The target is a FAS1-like dehydratase domain-containing protein from Chloroflexota: MSSGEIITTEMKSFIGLETKPKTYLVEKHSVERFAEAIEDENPLYLDKKYANRIKGGLITPPTYVRLFKANKLEKKFPEPFSNLVDGGSSYSFYKNIYVGDEITVISKLKDLFLKTGTMGEMLFKVTLISYVNQKKELVSTQEIVTITYGKGEKTFLG

The starting design is a 65-residue minibinder: RDEETITLTVLRIDKHGEEKEKTKVLTFPAPEGGDPTPEQLAKADPATNRAAAELDAQLEAEDAQ

Backbone model:
């Protein structure tokens, strides 16, 4: 046991652990409601004849993947800090997602690292979310950076 | 934290079977007082989706040449 170590061996053991896969059916009405909610009138999401001609079917808006929630890990990450802020997102889109697809989502902790700022030590957690269709093709990924920091009360008890 | 960024990568397989990609960084005002709300994320979505469509269209045009 290393005294003063913020990123512990227990925390590192979470790197690479995948959530239990969860599968969603892409339903036409759900895509329509999402497109309406973000005020996006792109006919690729709404007009079947147009979408069939251009893409071979109705597709989702790329950011529709936010609706595919991953399961949580059974093990709870031992958080060392109490304050949390969003550190940004990165999206990669490899293939279209079509109405009627079955999308399986998996999340994993990709990386942990520290940065020192004016508020002290900040823990950066990089989470990778992967979206795979029924043909086992990777259609999209999202990387989310989460930053935690605090007054240091939890540095040894994670 | 005055700004948040979204890095967007779009990939397309061209007519020769080669993968081509384009990347764009979008910047939005950071939310005050913590994490972004679902409503703030939903406002960013149309800009992100339009950028993705533009990158895809650029890749398609290059493939048609």
């Amino acid at each position: 046991m290393s005294s003063g170590e913020i990123i512990t061996t227990e925390m590192k053991s979470f790197i690479g652990l995948e959530t239990k896969p969860k599968t969603y059916l892409v339903e036409k009405h759900s895509v329509e409601r999402f497109a309406e909610a973000i005020e996006d009138e792109n006919p690729l999401y709404l007009d079947k004849k147009y979408a069939n001609r251009i893409k071979g079917g109705l597709i989702t808006p790329p950011t529709y993947v936010r609706l595919f929630k991953a399961n949580k890990l059974e093990k709870k990450f031992p958080e060392p800090f109490s304050n949390l802020v969003d550190g940004g997102s990165s999206y990669s889109f490899y293939k279209n997602i079509y109405v009627g697809d079955e999308i399986t989502v998996i999340s994993k902790l990709k990386d942990l690292f520290l940065k020192t700022g004016t508020m002290g030590e900040m823990l950066f957690k990089v989470t990778l979310i992967s979206y795979v269709n029924q043909k086992k093709e990777l259609v999209s990924t999202q990387e989310i950076v989460t930053i935690t920091y605090g007054k240091g009360e939890k540095t040894f008890l994670g | 934290r005055d700004e948040e960024t979204i890095t967007l990568t779009v990939l397309r397989i061209d007519k020769h079977g080669e993968e081509k990609e384009k990347t764009k960084v979008l910047t939005f005002p950071a939310p005050e007082g913590g994490d972004p709300t679902p409503e703030q994320l939903a406002k960013a979505d149309p800009a992100t989706n339009r950028a993705a469509a533009e990158l895809d269209a650029q890749l398609e045009a290059e493939d048609a040449q």

The site on the target has a strand side, running from L84 to F93 with Y94 in the loop just beyond, and a helical side that includes F34, A37, I38, Y45, K55, P62, T63 and R66. Loop residues E39, D40, N42 and P61 complete it. All structures and binding outcomes here are computed predictions, not measurements.

Each variant is built on the best design so far, the baseline, and compared with it. Mutations always refer to the binder. The model cannot place the starting design on the target with confidence, so its residues begin with no contacts to describe.

The first variant, N49D, turns an amide in the binder's helix into an acid. Per the model, binding moves downward from the baseline, and the placement stays uncertain. Since the two side chains are nearly the same shape, the added charge or the lost hydrogen bond donor may be responsible.

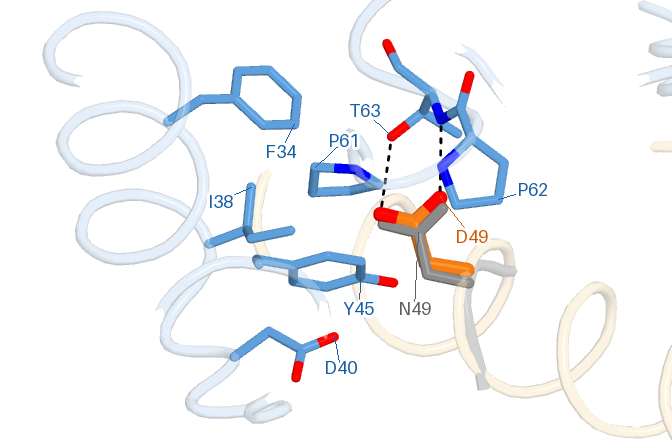
N49D, with the old side chain in gray, the new one in orange, and target residues including I38, D40 and T63 in blue. Only one of the repeated predictions is pictured each time, with dashes for its possible hydrogen bonds; the text goes by what most predictions agree on, which may be fewer bonds.

L8D puts an acid in place of a leucine on the binder's first strand. This mutation lowers predicted affinity. No reliable complex emerges to explain why, though aspartate is generally a poor strand former and offers little of leucine's hydrophobic surface.

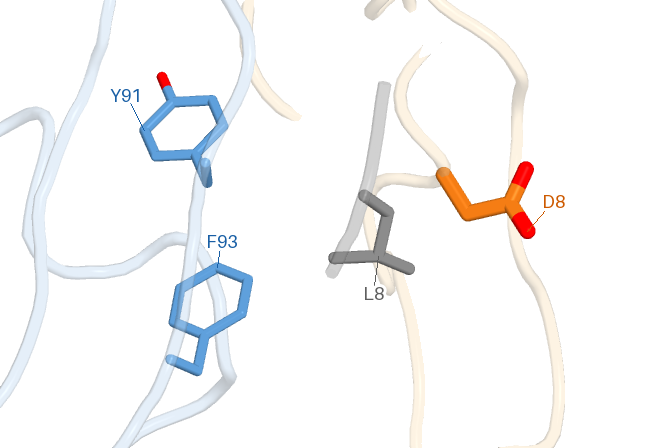
L8D beside target residues Y91 and F93.

V10Y/T48Q enlarges two side chains, one on the first strand and one on the helix. The variant is expected to fall short of the baseline in binding the target. Its position on the target is unresolved, and the loss cannot be assigned to either mutation alone.

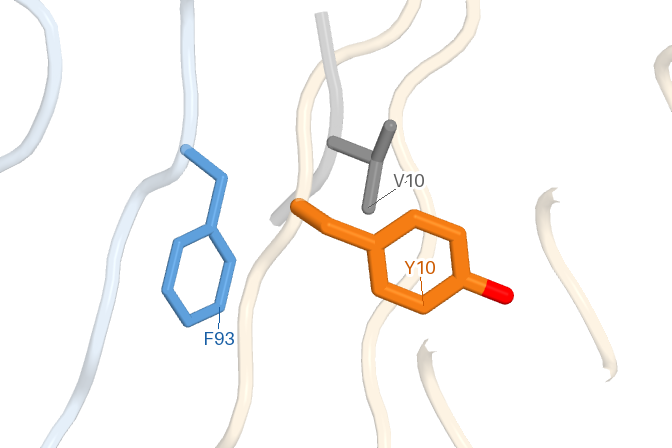
V10Y with target residue F93.

T9I trades a strand threonine for isoleucine. In terms of predicted binding, this is neither a gain nor a loss, and the baseline stays. There are still no dependable contacts to read, but both residues branch at the beta carbon, a shape that suits strands and may make the swap easy to tolerate.

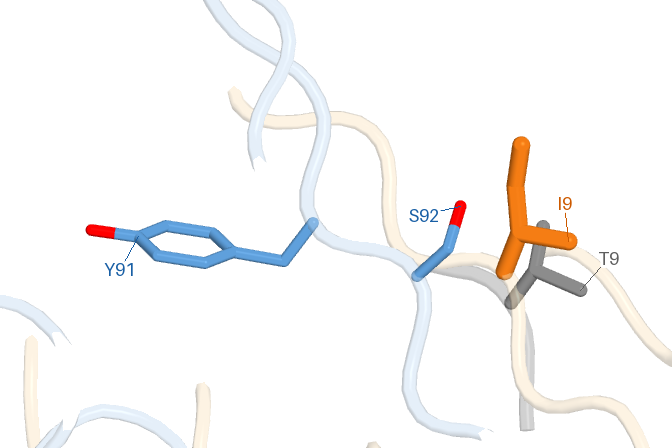
T9I near target residues Y91 and S92.

N49L returns to the helix with a hydrophobic side chain of about asparagine's size. The model has binding moving downward, again without a settled placement. With both aspartate and leucine doing worse, a reasonable inference is that the amide itself matters here.

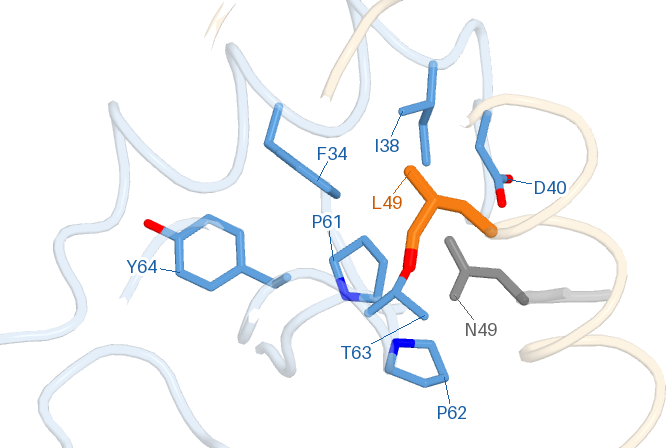
N49L among target residues including I38, P61, P62 and T63.

T5N exchanges one small polar residue for another early in the first strand. It leaves predicted affinity about where it was and is not kept. This variant does show a contact, a backbone hydrogen bond from binder N5 to the backbone of target S89. Such a bond needs no particular side chain, which may explain the indifference.

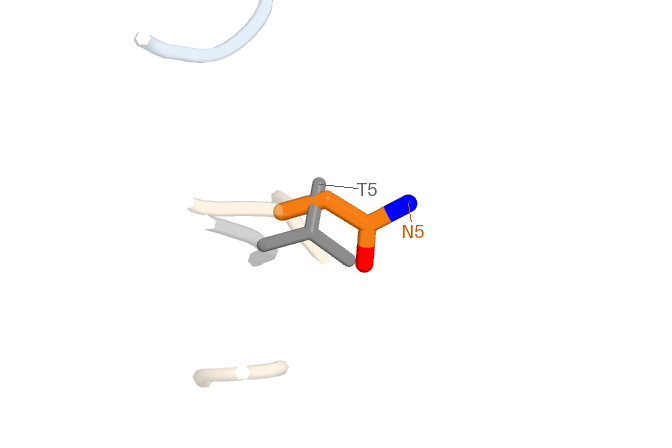
T5N, with no target residue close enough to be drawn.

P36H/N49V replaces a loop proline with histidine and the helix asparagine with valine. Given these mutations, the variant is expected to bind less well than the baseline, and it cannot be placed reliably. That fits a preference for asparagine at 49, although the histidine could also be to blame.

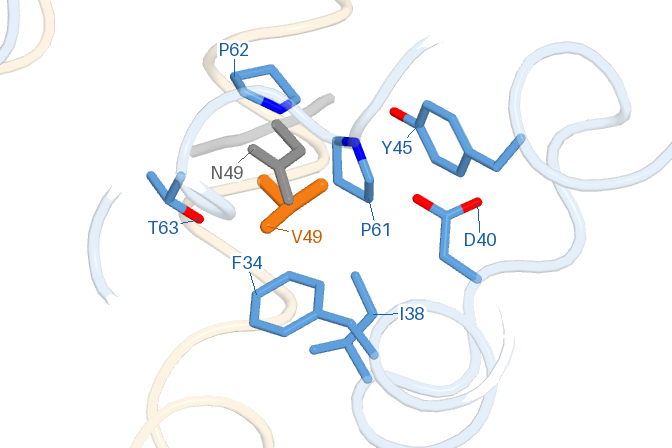
N49V among target residues including F34, I38, P62 and T63.

I6N/D45W makes a strand position polar and swaps a helix acid for a large aromatic ring. For modelled binding, the pair is a step backward. Lost hydrophobic surface, lost charge and added bulk are all plausible causes, and there is no trustworthy complex to help separate them.

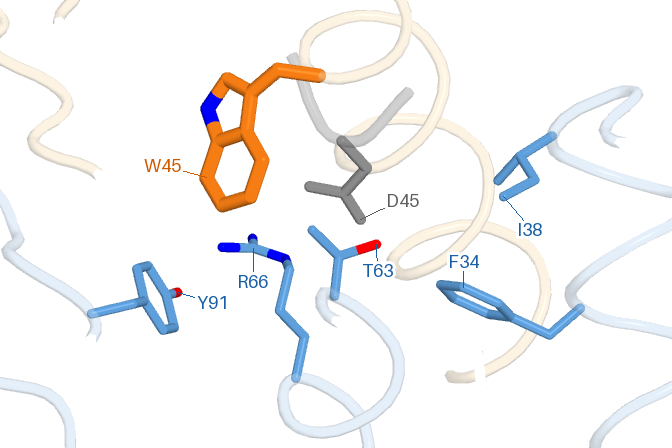
D45W with target residues F34, I38, T63, R66 and Y91.

T7V replaces a strand threonine's hydroxyl with a methyl group. Per the model, binding moves neither up nor down, so the starting design remains the baseline. Binder V7 pairs its backbone with target S89 and Y91 and rests against S90. This looks like one strand lining up along another, a job either beta-branched residue could do.

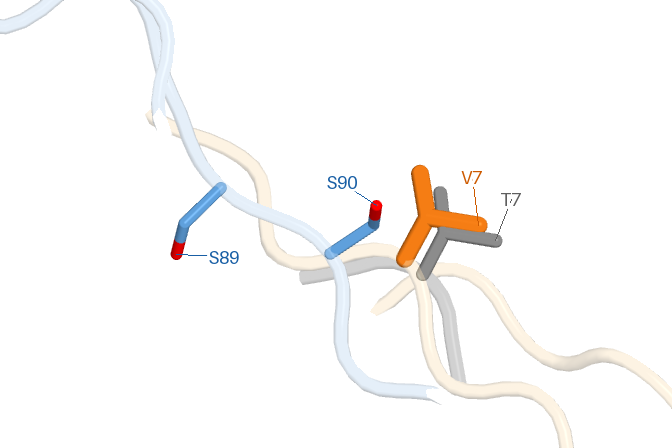
T7V alongside target residues S89 and S90.

R1M removes a positively charged side chain at the binder's N terminus. It raises predicted affinity and becomes the baseline, now with a placement firm enough to read contacts from. M1 itself makes no lasting contact with the target, so the contacts do not explain the gain.

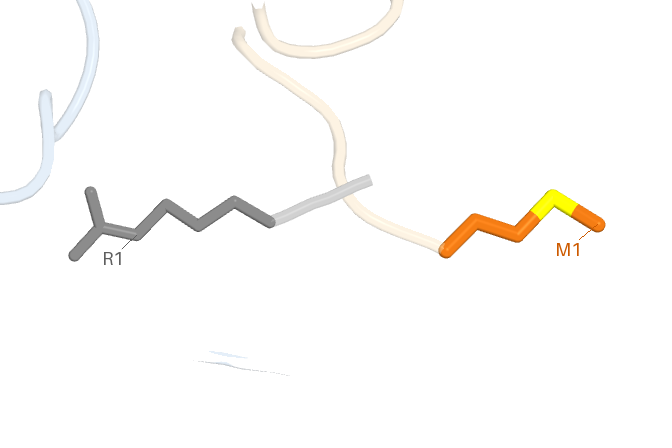
R1M, with the old binder laid onto the new pose and no target residue near enough to draw.

L11R changes a strand residue that hydrogen bonds backbone to backbone with target F93 and leans on target Y94. The variant is expected to roughly equal the baseline in binding and is set aside. Arginine keeps those contacts and adds hydrogen bonds to target S92 and Y94. New polar bonds often only repay the cost of shedding water, which may be the case here.

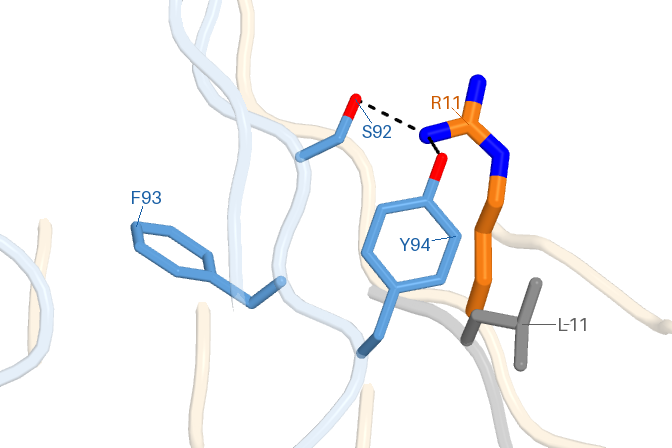
L11R with target residues S92, F93 and Y94.

E4V replaces a strand glutamate that sits close to another negative charge, target D86. In terms of predicted binding, it is a large improvement, and it joins the baseline. V4 now packs against D86. Elsewhere, binder P31 also meets D86, binder D45 hydrogen bonds to target T63, and binder T48 settles on target Y91, while binder T9 loses its packing with target S92. Relieving the charge repulsion probably lets both strand and helix seat better.

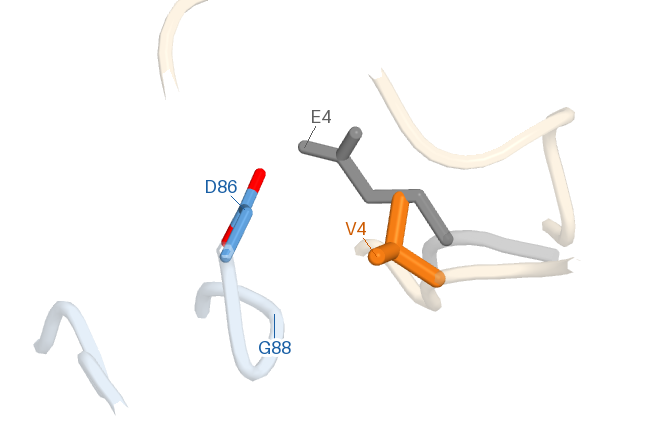
E4V next to target residues D86 and G88.

A42I enlarges a helix alanine that only grazes target A37 and I38. Computed binding moves downward, so alanine stays. The isoleucine merely brushes target R66, and other contacts shift: binder L8 moves from target F93 to Y91, binder P36 replaces P31 against target D86, and binder A52 meets target P62. The extra bulk seems to nudge the binder aside without finding a pocket.

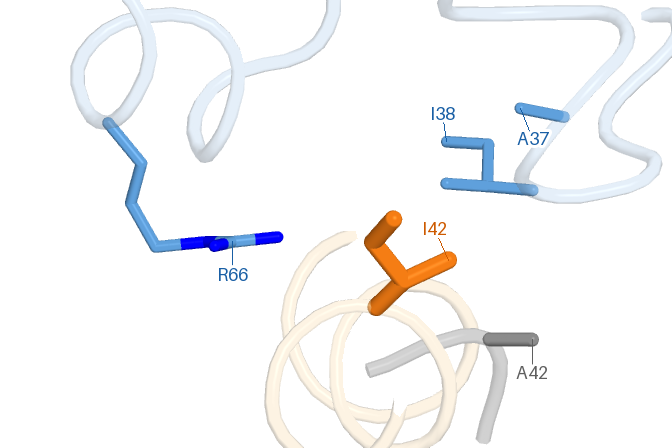
A42I with target residues A37, I38 and R66.

L41Y alters the neighboring helix position, where leucine lies against target R66. The mutation lowers predicted affinity and is dropped. Tyrosine keeps the R66 contact and adds a hydrogen bond to target D86, which binder P36 now touches too. These contacts do not account for the loss, a reminder that an extra hydrogen bond is no guarantee of a better design.

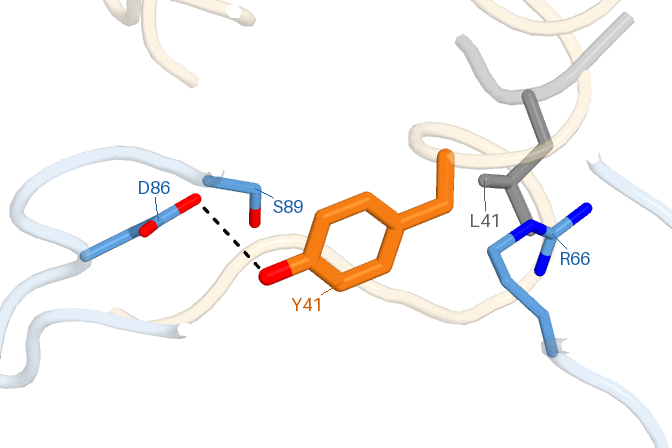
L41Y with target residues R66, D86 and S89.

V10F puts an aromatic ring where a strand valine just reaches target F93. This variant is expected to fall far short of the baseline in binding. The ring packs against target P62 and F93, but binder L8 shifts from target F93 to Y91, and binder D45 loses its contact with target I38 and its hydrogen bond to T63. Binder N49 and A52 gain packing on target I38 and P62, respectively. The ring may act as a wedge that displaces the helix, which would also fit the earlier loss with V10Y/T48Q.

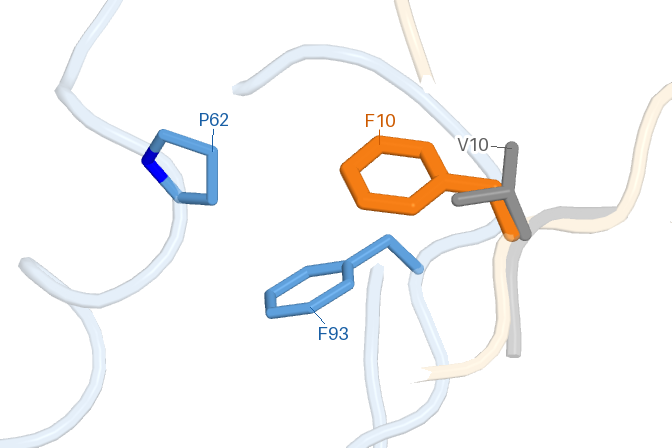
V10F with target residues P62 and F93.

P46L replaces a helix proline that rests on target I38. For predicted binding, this is an improvement, and it is carried forward. L46 lies against target D40, and binder A42 now packs against I38, while binder P31 and L41 lose their packing with target D86 and R66, respectively. Leucine generally suits a helix better than proline, so the gain may reflect the helix's shape as well as the new contacts.

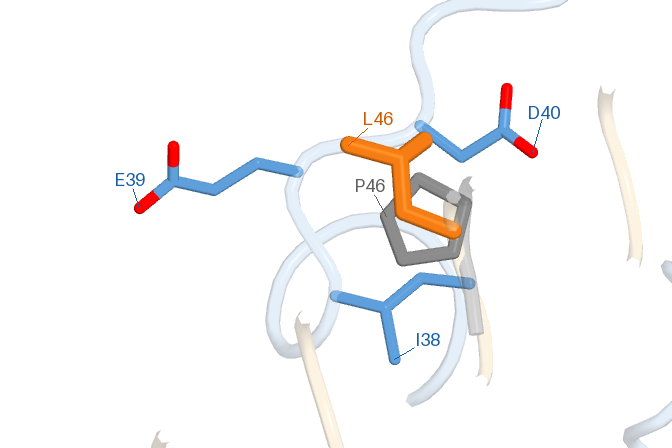
P46L near target residues I38, E39 and D40.

G34A adds a methyl group to a loop glycine that has no persistent contact with the target. Per the model, binding holds level, and the baseline is unchanged. Alanine finds no steady partner either, so the methyl probably has little to act on.

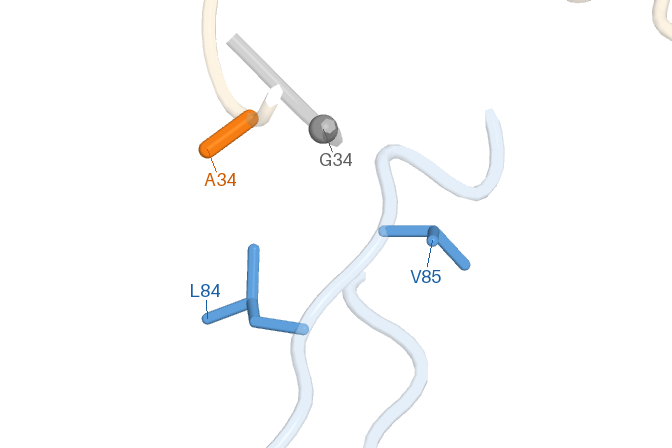
G34A near target residues L84 and V85.

G34N tries a larger, polar side chain at the same unengaged glycine. It keeps predicted affinity about the same and is not retained. Asparagine only skims target L84. Together with the alanine result, this suggests that a small side chain here matters little.

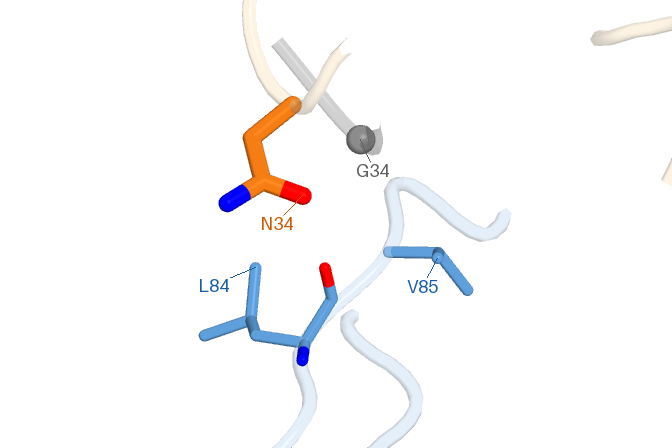
G34N near target residues L84 and V85.

L11V/D35V shortens the strand leucine that pairs with target F93 and leans on Y94, and removes a loop acid with no stable target contact. The variant is expected to surpass the baseline in binding, and both mutations are kept. V11 preserves the leucine's contacts, V35 lightly touches target L84 and D86, and binder G34 gains a backbone hydrogen bond to the backbone of D86. Removing the acid may let the loop approach D86, echoing E4V, though neither mutation is tested alone.

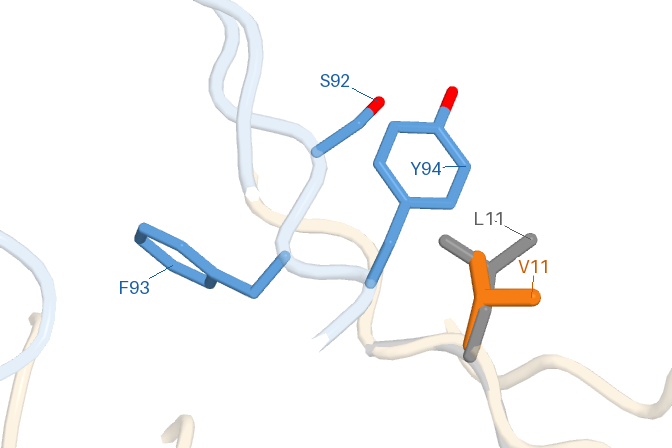
L11V with target residues S92, F93 and Y94.

The best design overall carries R1M/E4V/L11V/D35V/P46L, has a confidently modelled interface, and is predicted to bind far better than the start: MDEVTITLTVVRIDKHGEEKEKTKVLTFPAPEGGVPTPEQLAKADLATNRAAAELDAQLEAEDAQ

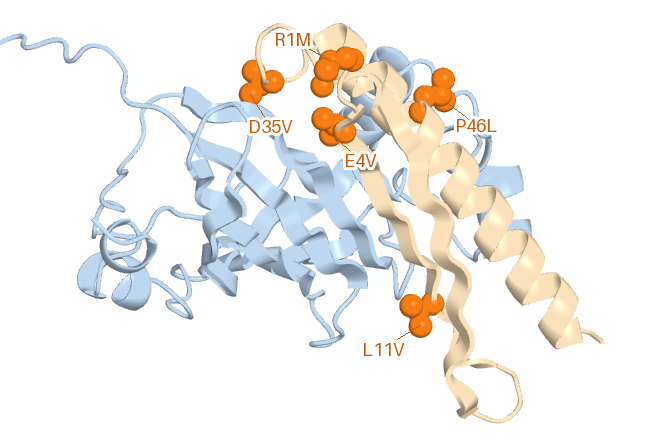
The final complex, with the target in pale blue, the binder in pale orange, and side chains that differ from the start as orange spheres.

The predictions favor a binder that lays a strand along the target's own. Binder positions 5, 7, 9 and 11 make backbone hydrogen bonds along target S89, Y91 and F93. Beta-branched threonine or valine serves well at these positions, and the single swaps tried there change little. Hydrophobic binder I6 and L8 cover target Y91 and F93, while position 10 does best as a compact valine, with aromatic rings to be avoided.

On the binder's helix, the favored design keeps specific polar residues. D45 forms a salt bridge with target R66 and a hydrogen bond with target T63. Binder N49 nestles against target P61, P62 and T63 and hydrogen bonds to T63, and every variant replacing it fares worse. Binder T48 and A52 help cover target F93, and binder D56 pairs with target K55, although binder R12 leaves a like charge near that lysine. The predictions also prefer a small alanine at binder position 42, against target I38, and leucine over tyrosine at 41 and over proline at 46.

Near target D86, the predictions favor small uncharged side chains, clearly at binder position 4 and possibly at 35. The main things to avoid are an acid facing D86 and added bulk that unsettles the way strand and helix sit on the target.